Tuning a nanobody against a RAMA domain protein

The target was a RAMA domain-containing protein from Alphaproteobacteria, and the sequence used may be just one domain of it.

Target sequence: MLRPGEVLTSVNGKAAKVRADGTLVADGVNGSIHQVGAALEGAPSCNGWTYWCFRRDGRVVPIDVLRQQLRAEMAERPG

Starting nanobody (VHH) sequence: QVQLQESGGGLVQAGGSLRLSCAASGRTDSIYEMAWFRQTPGKEREFVAAIDWDGGFTLYADSVKGRLTISRGNAKNTVSLQMNVLKPDDTAVYYCAAVSQGLVKPSYYWGQGTQVTVSS

Structure prediction before any mutation:
Amino acid sequence: MLRPGEVLTSVNGKAAKVRADGTLVADGVNGSIHQVGAALEGAPSCNGWTYWCFRRDGRVVPIDVLRQQLRAEMAERPG
Amino acid sequence: QVQLQESGGGLVQAGGSLRLSCAASGRTDSIYEMAWFRQTPGKEREFVAAIDWDGGFTLYADSVKGRLTISRGNAKNTVSLQMNVLKPDDTAVYYCAAVSQGLVKPSYYWGQGTQVTVSS
Repeated sequence: MLRPGEVLTSVNGKAAKVRADGTLVADGVNGSIHQVGAALEGAPSCNGWTYWCFRRDGRVVPIDVLRQQLRAEMAERPG
Repeated sequence: QVQLQESGGGLVQAGGSLRLSCAASGRTDSIYEMAWFRQTPGKEREFVAAIDWDGGFTLYADSVKGRLTISRGNAKNTVSLQMNVLKPDDTAVYYCAAVSQGLVKPSYYWGQGTQVTVSS
């Protein structure tokens, strides 16, 4: 999971902070991981799962790994 | 908090098609992703497909790419799984899941499941 205040980065050198509700804020823009990514790139849409990265275990990886981890947890504890 | 109800399961011949549906009710305003999993007896529940609520981006398990399609349903807070070219190996109980409350403190919920049986 993401931590409030954690900084996410993109390959284009953009950065955003994680808010407590899981939305992002950057340069006066706030919203979902998709909305902030699209705004910073000036694009109509952005897949934030692969656009945003964070550091884990000394590596910079896409935040999509958090979805992979959650799905594995869900499969082990189905209900 | 969130209730999920699957429908559309049943018996179908190999090569056939089915469309599953899942409706969410309760505190649905914080759902950010809905997904399908499946399970055969004696095995762990297997991820099939997911769609996020904000961007509509989809994700599929490799075993189902090109045959199964997840989409938003016509009704509010509904997702569908279109299942084409079904194989006996697709036989399973299919479970709808919802993920809520963002990436910081996710909560997840399961439906009761709907049986899909594909005969050879």

Numbering is sequential along each chain and follows no antibody scheme. The site on the target took in a helical face bearing Arg67, Leu70, Arg71 and Met74, a patch around Ser32, His34, Asn47 and Trp49, and the region near Leu2 and Asp21. All structures and binding effects here were computed, not measured, and could be mistaken.

Each trial was compared with the incumbent, the best design up to that point. Changed residues always belong to the binder, and the residues they touched belong to the target.

Trial 1. E33R, D52G and D54N removed three acids from the starting design. Glu33 in CDR1 had formed a salt bridge with the target's Arg67. In CDR2, Asp52 had hydrogen bonded to His34 and Trp49, and Asp54 to Ser32. The predicted binding call was a large loss. No reliable pose emerged, but an arginine facing Arg67 would plausibly be repelled, and glycine has no side chain to replace the bonds of Asp52.

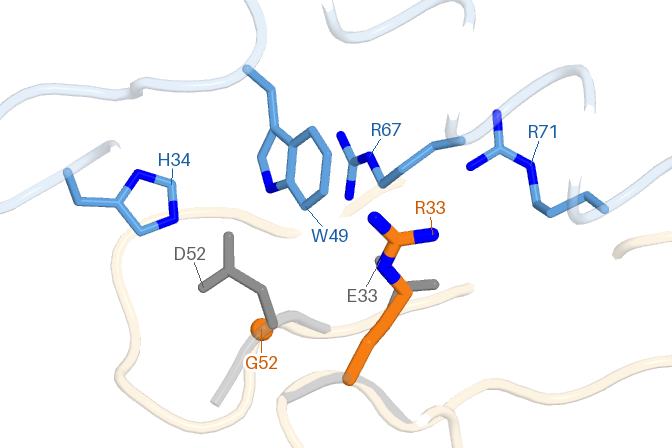
E33R and D52G laid onto the earlier pose near the target's His34, Trp49, Arg67 and Arg71, with old side chains gray, new ones orange and target residues blue. The close-ups each come from a single predicted structure, whose polar contacts are dashed; the discussion ignores those that don't recur across predictions.

Trial 2. E33R was combined with L59V and Y108W. Glu33 had paired with Arg67, Leu59 in CDR2 had grazed Arg67 and Arg71, and Tyr108 in CDR3 had rested on Leu70 and Met74. These changes seemed to hurt predicted binding badly. Again the binder could not be placed with confidence. The charge reversal shared with trial 1 was the natural suspect, though it was never tested alone.

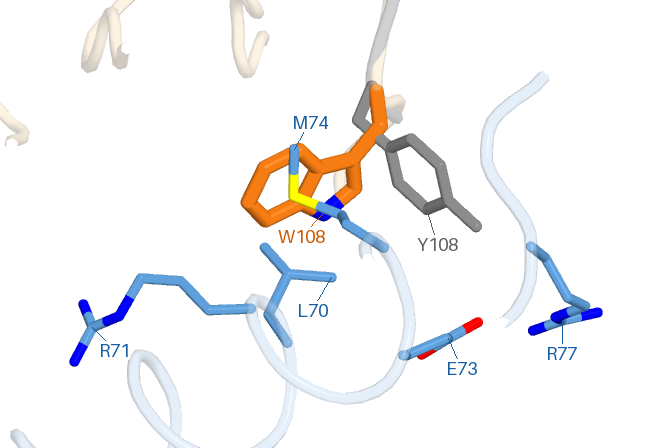
Y108W laid onto the earlier pose near the target's Leu70, Glu73 and Met74.

Trial 3. F57L replaced a CDR2 ring that lay against the target's His34, Cys46 and Asn47, and P106R replaced a CDR3 proline on Leu70. Applied to this binder, the pair was predicted to be detrimental. Arg106 kept the Leu70 contact and gained a salt bridge with Glu73, but Leu57 reached only Asn47. The new charge pair apparently could not make up for lost packing or for the lost rigidity of proline.

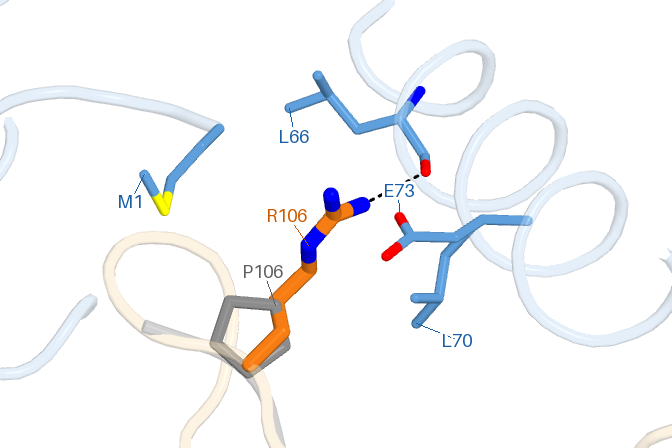
P106R beside the target's Met1, Leu70 and Glu73.

Trial 4. V104Y and Y108N altered CDR3, where Val104 had touched the target's Leu2 and Pro4, and Tyr108 had touched Leu70 and Met74. The computed call was a loss. With no dependable pose, the cause stayed uncertain. Tyrosine may have been too bulky for the valine's place, and asparagine is a poor partner for nonpolar side chains.

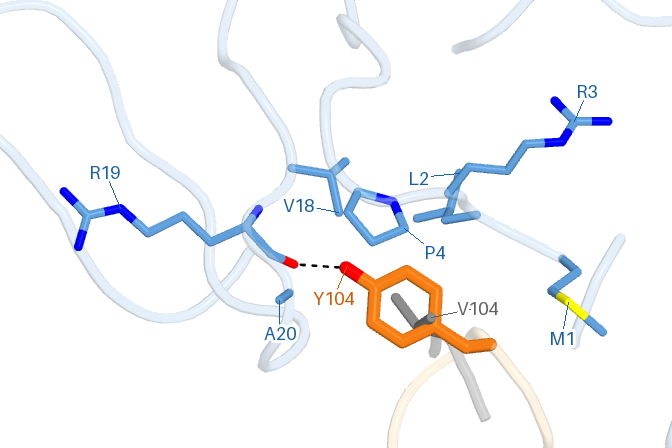
V104Y among the target's Leu2, Pro4, Val18 and Ala20.

Trial 5. Y32G and Y108G removed two rings, one in CDR1 lying on the target's Trp49 and one in CDR3 on Leu70 and Met74. The changes seemed to hurt modelled binding. Gly32 made no lasting contact and Gly108 only brushed Met74. The binder's Glu33 gained a salt bridge with Arg71, but this was probably outweighed by the nonpolar surface left uncovered.

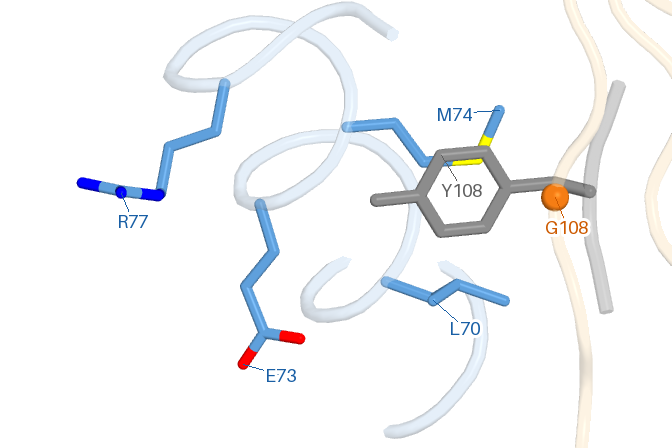
Y108G near the target's Leu70 and Met74.

Trial 6. D52M, L103S and Y108N came together. Asp52 had bonded to His34 and Trp49, and Tyr108 had covered Leu70 and Met74. Leu103 in CDR3 had touched the target's Leu2, Ile33 and Trp49, with a backbone-to-backbone hydrogen bond to Leu2. The set was predicted to be strongly detrimental to binding. No trustworthy pose resulted. A polar anchor had become nonpolar and two packing residues more polar, so any of the three could have contributed.

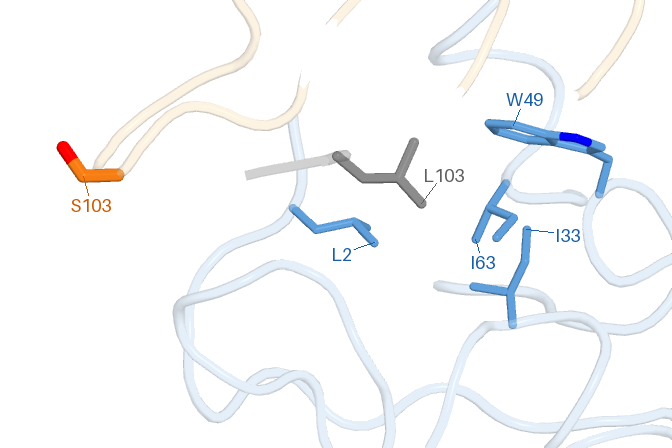
L103S laid onto the earlier pose near the target's Leu2, Ile33 and Trp49.

Trial 7. The changes were D54E, F57Y and G102N. Asp54 had bonded to the target's Ser32 and leaned on His34, Phe57 had lain against His34, Cys46 and Asn47, and Gly102 in CDR3 had hardly reached Asp21. The predicted binding call was a gain, and this design became the incumbent. Glu54 kept both contacts, and Asn102 settled against Asp21. Tyr57 kept the ring's packing and added hydrogen bonds to the backbone of Cys46 and Asn47. Adding contacts while preserving the old ones likely explained the gain, though no single change could be credited.

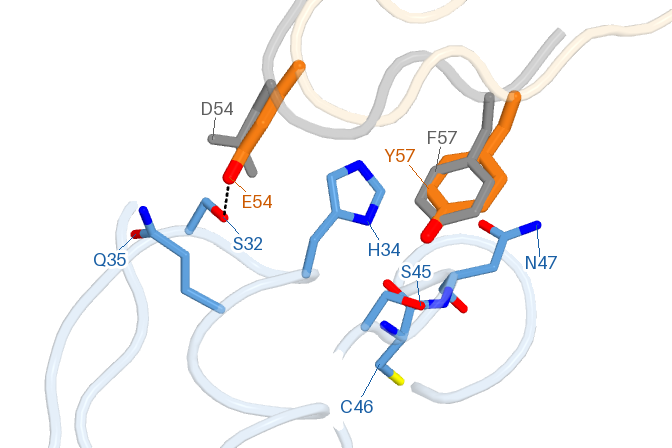
F57Y and D54E beside the target's Ser32, His34, Cys46 and Asn47.

Trial 8. E54V and Y57R replaced the glutamate bonded to the target's Ser32 and the tyrosine bonded to Cys46 and Asn47. The pair seemed to hurt computed binding. Val54 touched His34 without bonding to Ser32, and Arg57 met only Asn47. The binder's Asp52 also traded its bonds to His34 and Trp49 for a salt bridge with Arg67, suggesting that this CDR2 network depended on its neighbours.

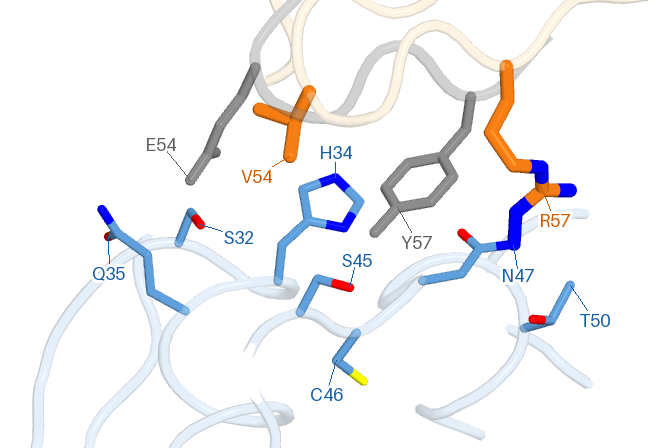
Y57R and E54V near the target's Ser32, His34, Cys46 and Asn47.

Trial 9. E54S and Y57N put smaller polar residues in the same places, where Glu54 had met Ser32 and His34, and Tyr57 had met His34, Cys46 and Asn47. They were predicted to be strongly detrimental to binding. Ser54 bonded to His34 instead of Ser32, Asn57 scarcely reached Asn47, and the binder's Asp52 let go of His34. Polarity alone apparently could not replace the reach and flat surface of tyrosine.

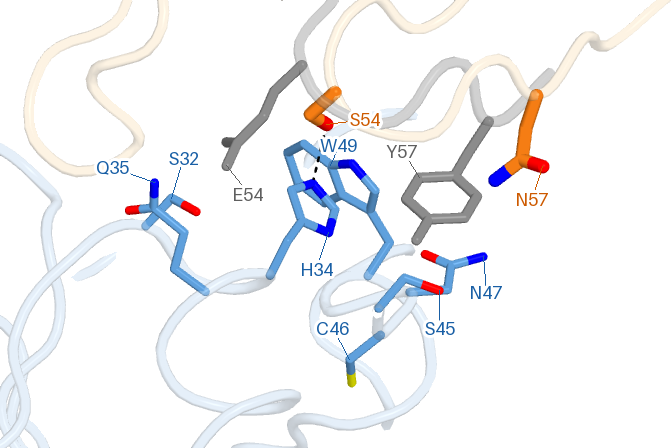
Y57N and E54S near the target's Ser32, His34 and Asn47.

Trial 10. Y32K, Y57L and Y108H exchanged three tyrosines, which had contacted Trp49, the patch around Asn47, and Leu70 with Met74, respectively. The modelled call was a loss. Lys32 found no stable partner, Leu57 kept only Asn47, and His108 kept only Met74. Each covered less of the target, but their shares of the loss could not be separated.

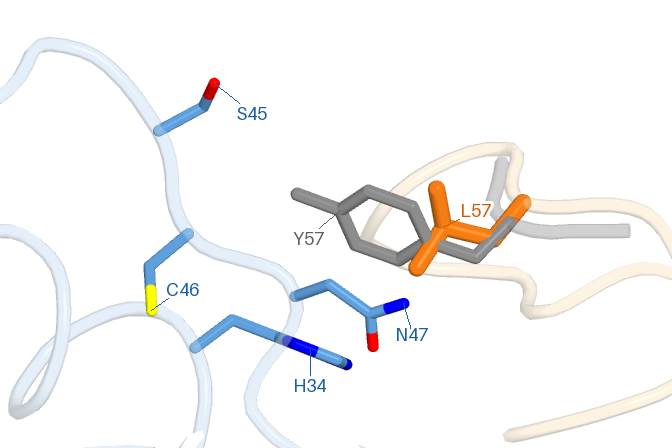
Y57L near the target's His34, Cys46 and Asn47.

Trial 11. Y57M and L103G removed the ring on the target's His34, Cys46 and Asn47 and the leucine on Leu2, Ile33 and Trp49. The changes seemed to hurt predicted binding severely. The pose was too uncertain to read. Methionine lacks both ring and hydroxyl, and glycine may have loosened the stretch of backbone that bonded to Leu2.

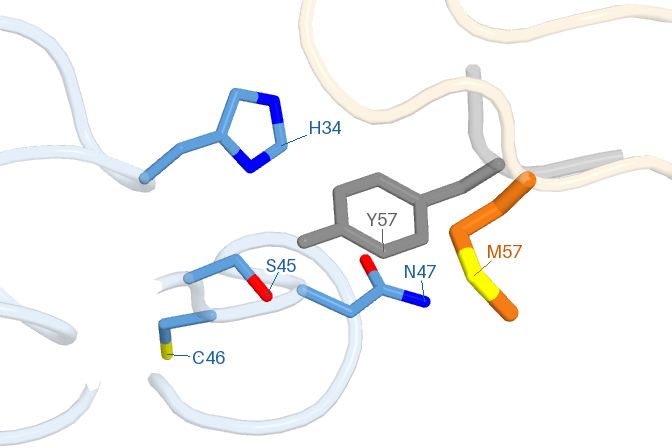
Y57M near the target's His34, Cys46 and Asn47.

Trial 12. G55V and L103A changed a CDR2 glycine that barely met the target's His34 and the leucine that touched Leu2, Ile33 and Trp49. Applied to the incumbent, they were predicted to be highly beneficial, and both were carried forward. Val55 packed against His34, which the binder's Tyr57 left while gaining a bond to Ser45. Ala103 lost Ile33 but kept Trp49 and the backbone bond to Leu2. The binder's Asn102 now bonded to the backbone of Asp21 and touched Gly22. Valine may have filled a gap while alanine let CDR3 sit closer.

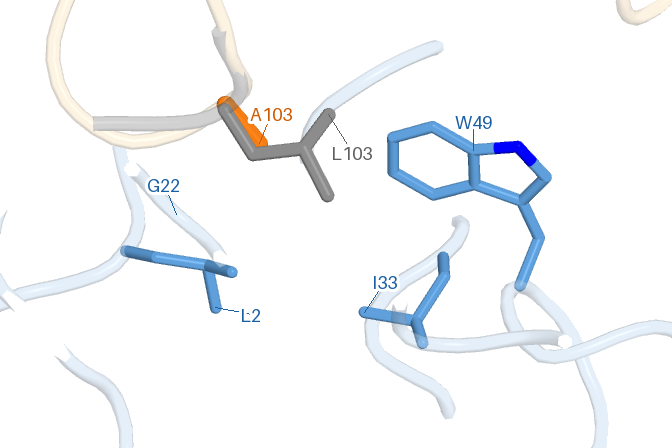
L103A beside the target's Leu2, Gly22, Ile33 and Trp49.

Trial 13. E54D, V55G and N102G restored three starting residues. Glu54 had bonded to the target's Ser32, Val55 had covered His34, and Asn102 had held Asp21 and Gly22. The predicted binding call was a large loss. Asp54 kept its contacts, but the glycines made almost none, and the binder's Ala103 lost its hold on Leu2. The advantage of trial 12 therefore seemed to need more than alanine alone.

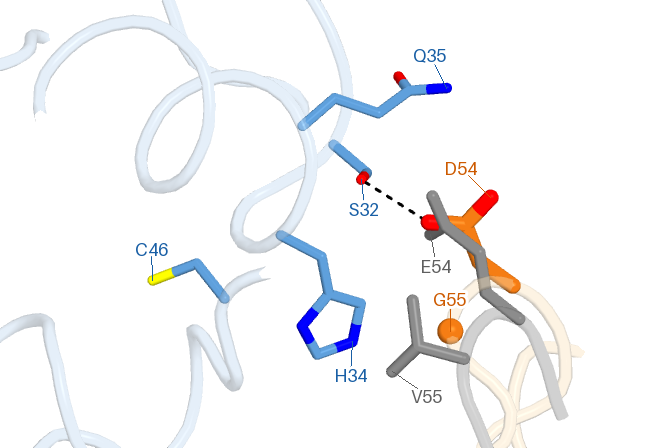
E54D and V55G beside the target's Ser32 and His34.

Trial 14. Y57H and V104Y replaced the tyrosine that spanned the target's Ser45, Cys46 and Asn47 and the valine on Leu2 and Pro4. They seemed to hurt modelled binding greatly. His57 touched only Asn47, and Tyr104 merely skimmed Met1 and Ala20. The binder's Asn102 and Ala103 both lost their hydrogen bonds, as might happen if the larger residue at 104 pushed CDR3 out of place.

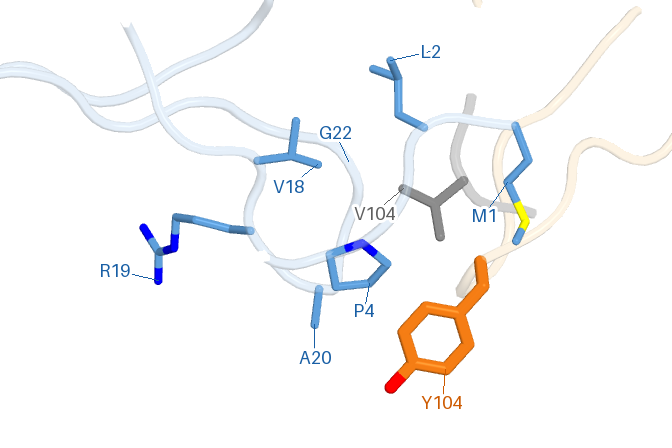
V104Y near the target's Met1, Leu2, Pro4 and Ala20.

Trial 15. V55Y and N102D altered the valine on the target's His34 and the asparagine bonded to the backbone of Asp21. The pair was predicted to be strongly detrimental to binding. Tyr55 touched both His34 and Ser45, but Asp102 made no steady contact, and the binder's Ala103 came away from Leu2 and Trp49. Aspartate cannot donate a hydrogen bond as asparagine does, and Asp21 may have repelled it, although the bulk of Tyr55 could also have mattered.

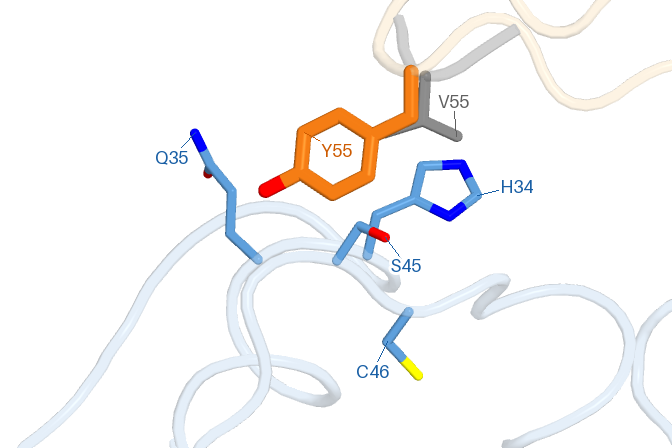
V55Y beside the target's His34, Gln35 and Ser45.

Trial 16. L59T and Y108H changed the leucine at the fringe of the target's Arg67 and Arg71 and the tyrosine on Leu70 and Met74. The computed call was a gain, making this the incumbent. Thr59 stayed at the fringe and His108 touched only Met74. Elsewhere in the binder, Glu33 added a salt bridge with Arg71 and Phe37 reached Ala75, while Tyr57 lost its bond to Asn47. Both additions had accompanied Y108H in the unfavorable trial 10, so the contacts did not clearly explain this result.

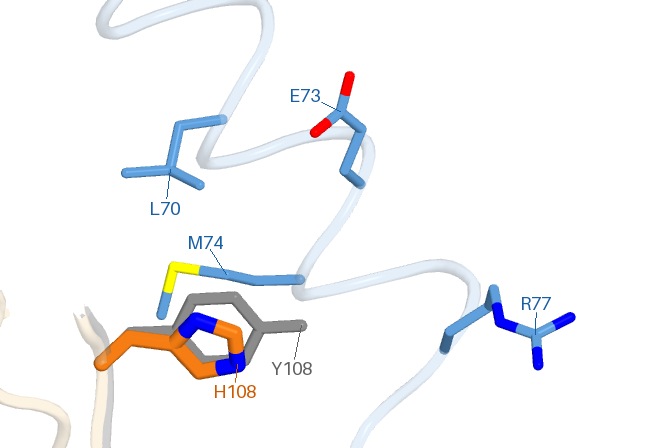
Y108H near the target's Leu70, Glu73 and Met74.

Trial 17. Y32N and T59S replaced the ring on the target's Trp49 and the threonine grazing Arg67 and Arg71. The changes seemed to hurt predicted binding. Ser59 behaved much like threonine, whereas Asn32 made no lasting contact. Lost packing on Trp49 was the likelier cause, consistent with glycine and lysine at this position.

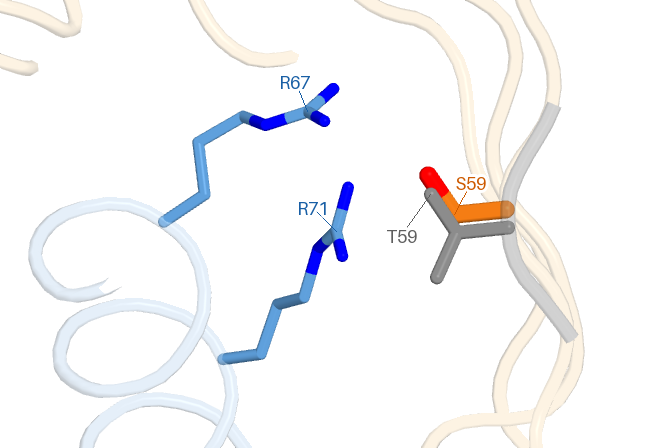
T59S near the target's Arg67 and Arg71.

Trial 18. The changes were A50P, V99L and N102G. Ala50 in CDR2 had barely met the target's Arg71, Val99 in CDR3 had touched Leu70, and Asn102 had held Asp21 and Gly22. The set was predicted to be strongly detrimental to binding. Pro50 packed against Arg71 and Leu99 added Met74, but Gly102 lost contact and the binder's Ala103 parted from Leu2. As in trials 13 and 15, removing Asn102 coincided with losing that backbone bond, suggesting that it steadied the loop.

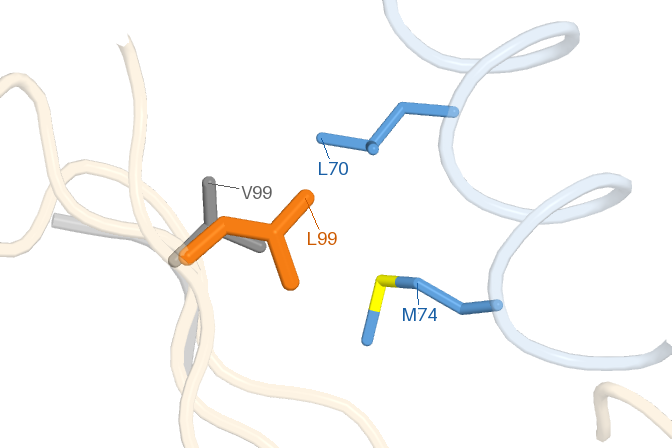
V99L beside the target's Leu70 and Met74.

Trial 19. E33D, D52M and V104Y changed the glutamate bridging the target's Arg67 and Arg71, the aspartate bonded to His34 and Trp49, and the valine on Leu2 and Pro4. The predicted binding call was a large loss. No credible pose was found. The shorter Asp33 may have fallen short of the arginines, and the other two changes had appeared only in unfavorable designs.

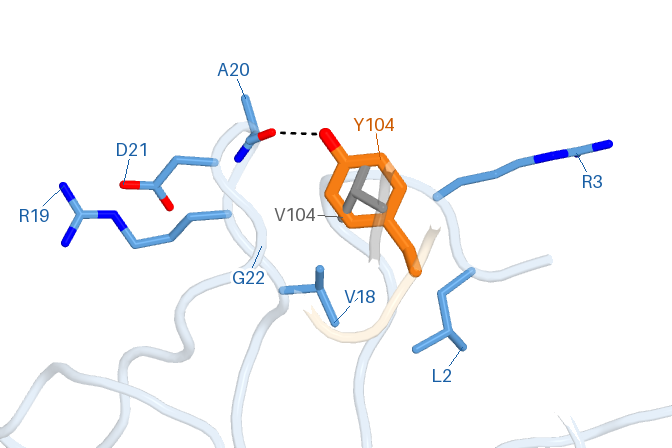
V104Y near the target's Leu2, Val18, Ala20 and Asp21.

The best design overall came from trial 16 and carried D54E, G55V, F57Y, L59T, G102N, L103A and Y108H. It was predicted to bind far better than the start, with a confidently modelled interface.

Final sequence: QVQLQESGGGLVQAGGSLRLSCAASGRTDSIYEMAWFRQTPGKEREFVAAIDWEVGYTTYADSVKGRLTISRGNAKNTVSLQMNVLKPDDTAVYYCAAVSQNAVKPSHYWGQGTQVTVSS

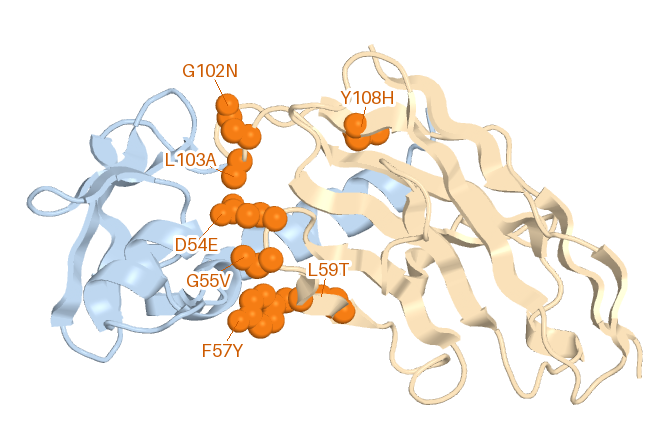
The whole final complex, with the target pale blue, the binder pale orange and the side chains that differ from the start as orange spheres.

Changes always came in groups, so the preferences at single positions are inferences. On the target's helical face, the predictions favor a glutamate at binder position 33 to pair with Arg67 and Arg71. They also retain nonpolar cover for Leu70 and Met74 from the binder's Val99, Pro106, Phe37 and Trp110, with histidine or tyrosine at 108.

Around the target's His34 and Trp49, they favor an aromatic ring at binder position 32, aspartate at 52 and an acid at 54 for hydrogen bonds, and a compact valine at 55. Tyrosine at 57 offers both packing and a hydroxyl toward the loop from Ser45 to Asn47. Near the target's Leu2 and Asp21, they favor a neutral hydrogen bond donor, asparagine, at 102, followed by a small alanine and a valine that leave the backbone bond to Leu2 intact.

The predictions disfavor a positive charge at binder position 33, an acid or glycine at 102, a bulky ring at 104, and giving up Tyr32, Asp52 or Tyr57. Extra salt bridges or packing elsewhere did not rescue the designs that lost these anchors.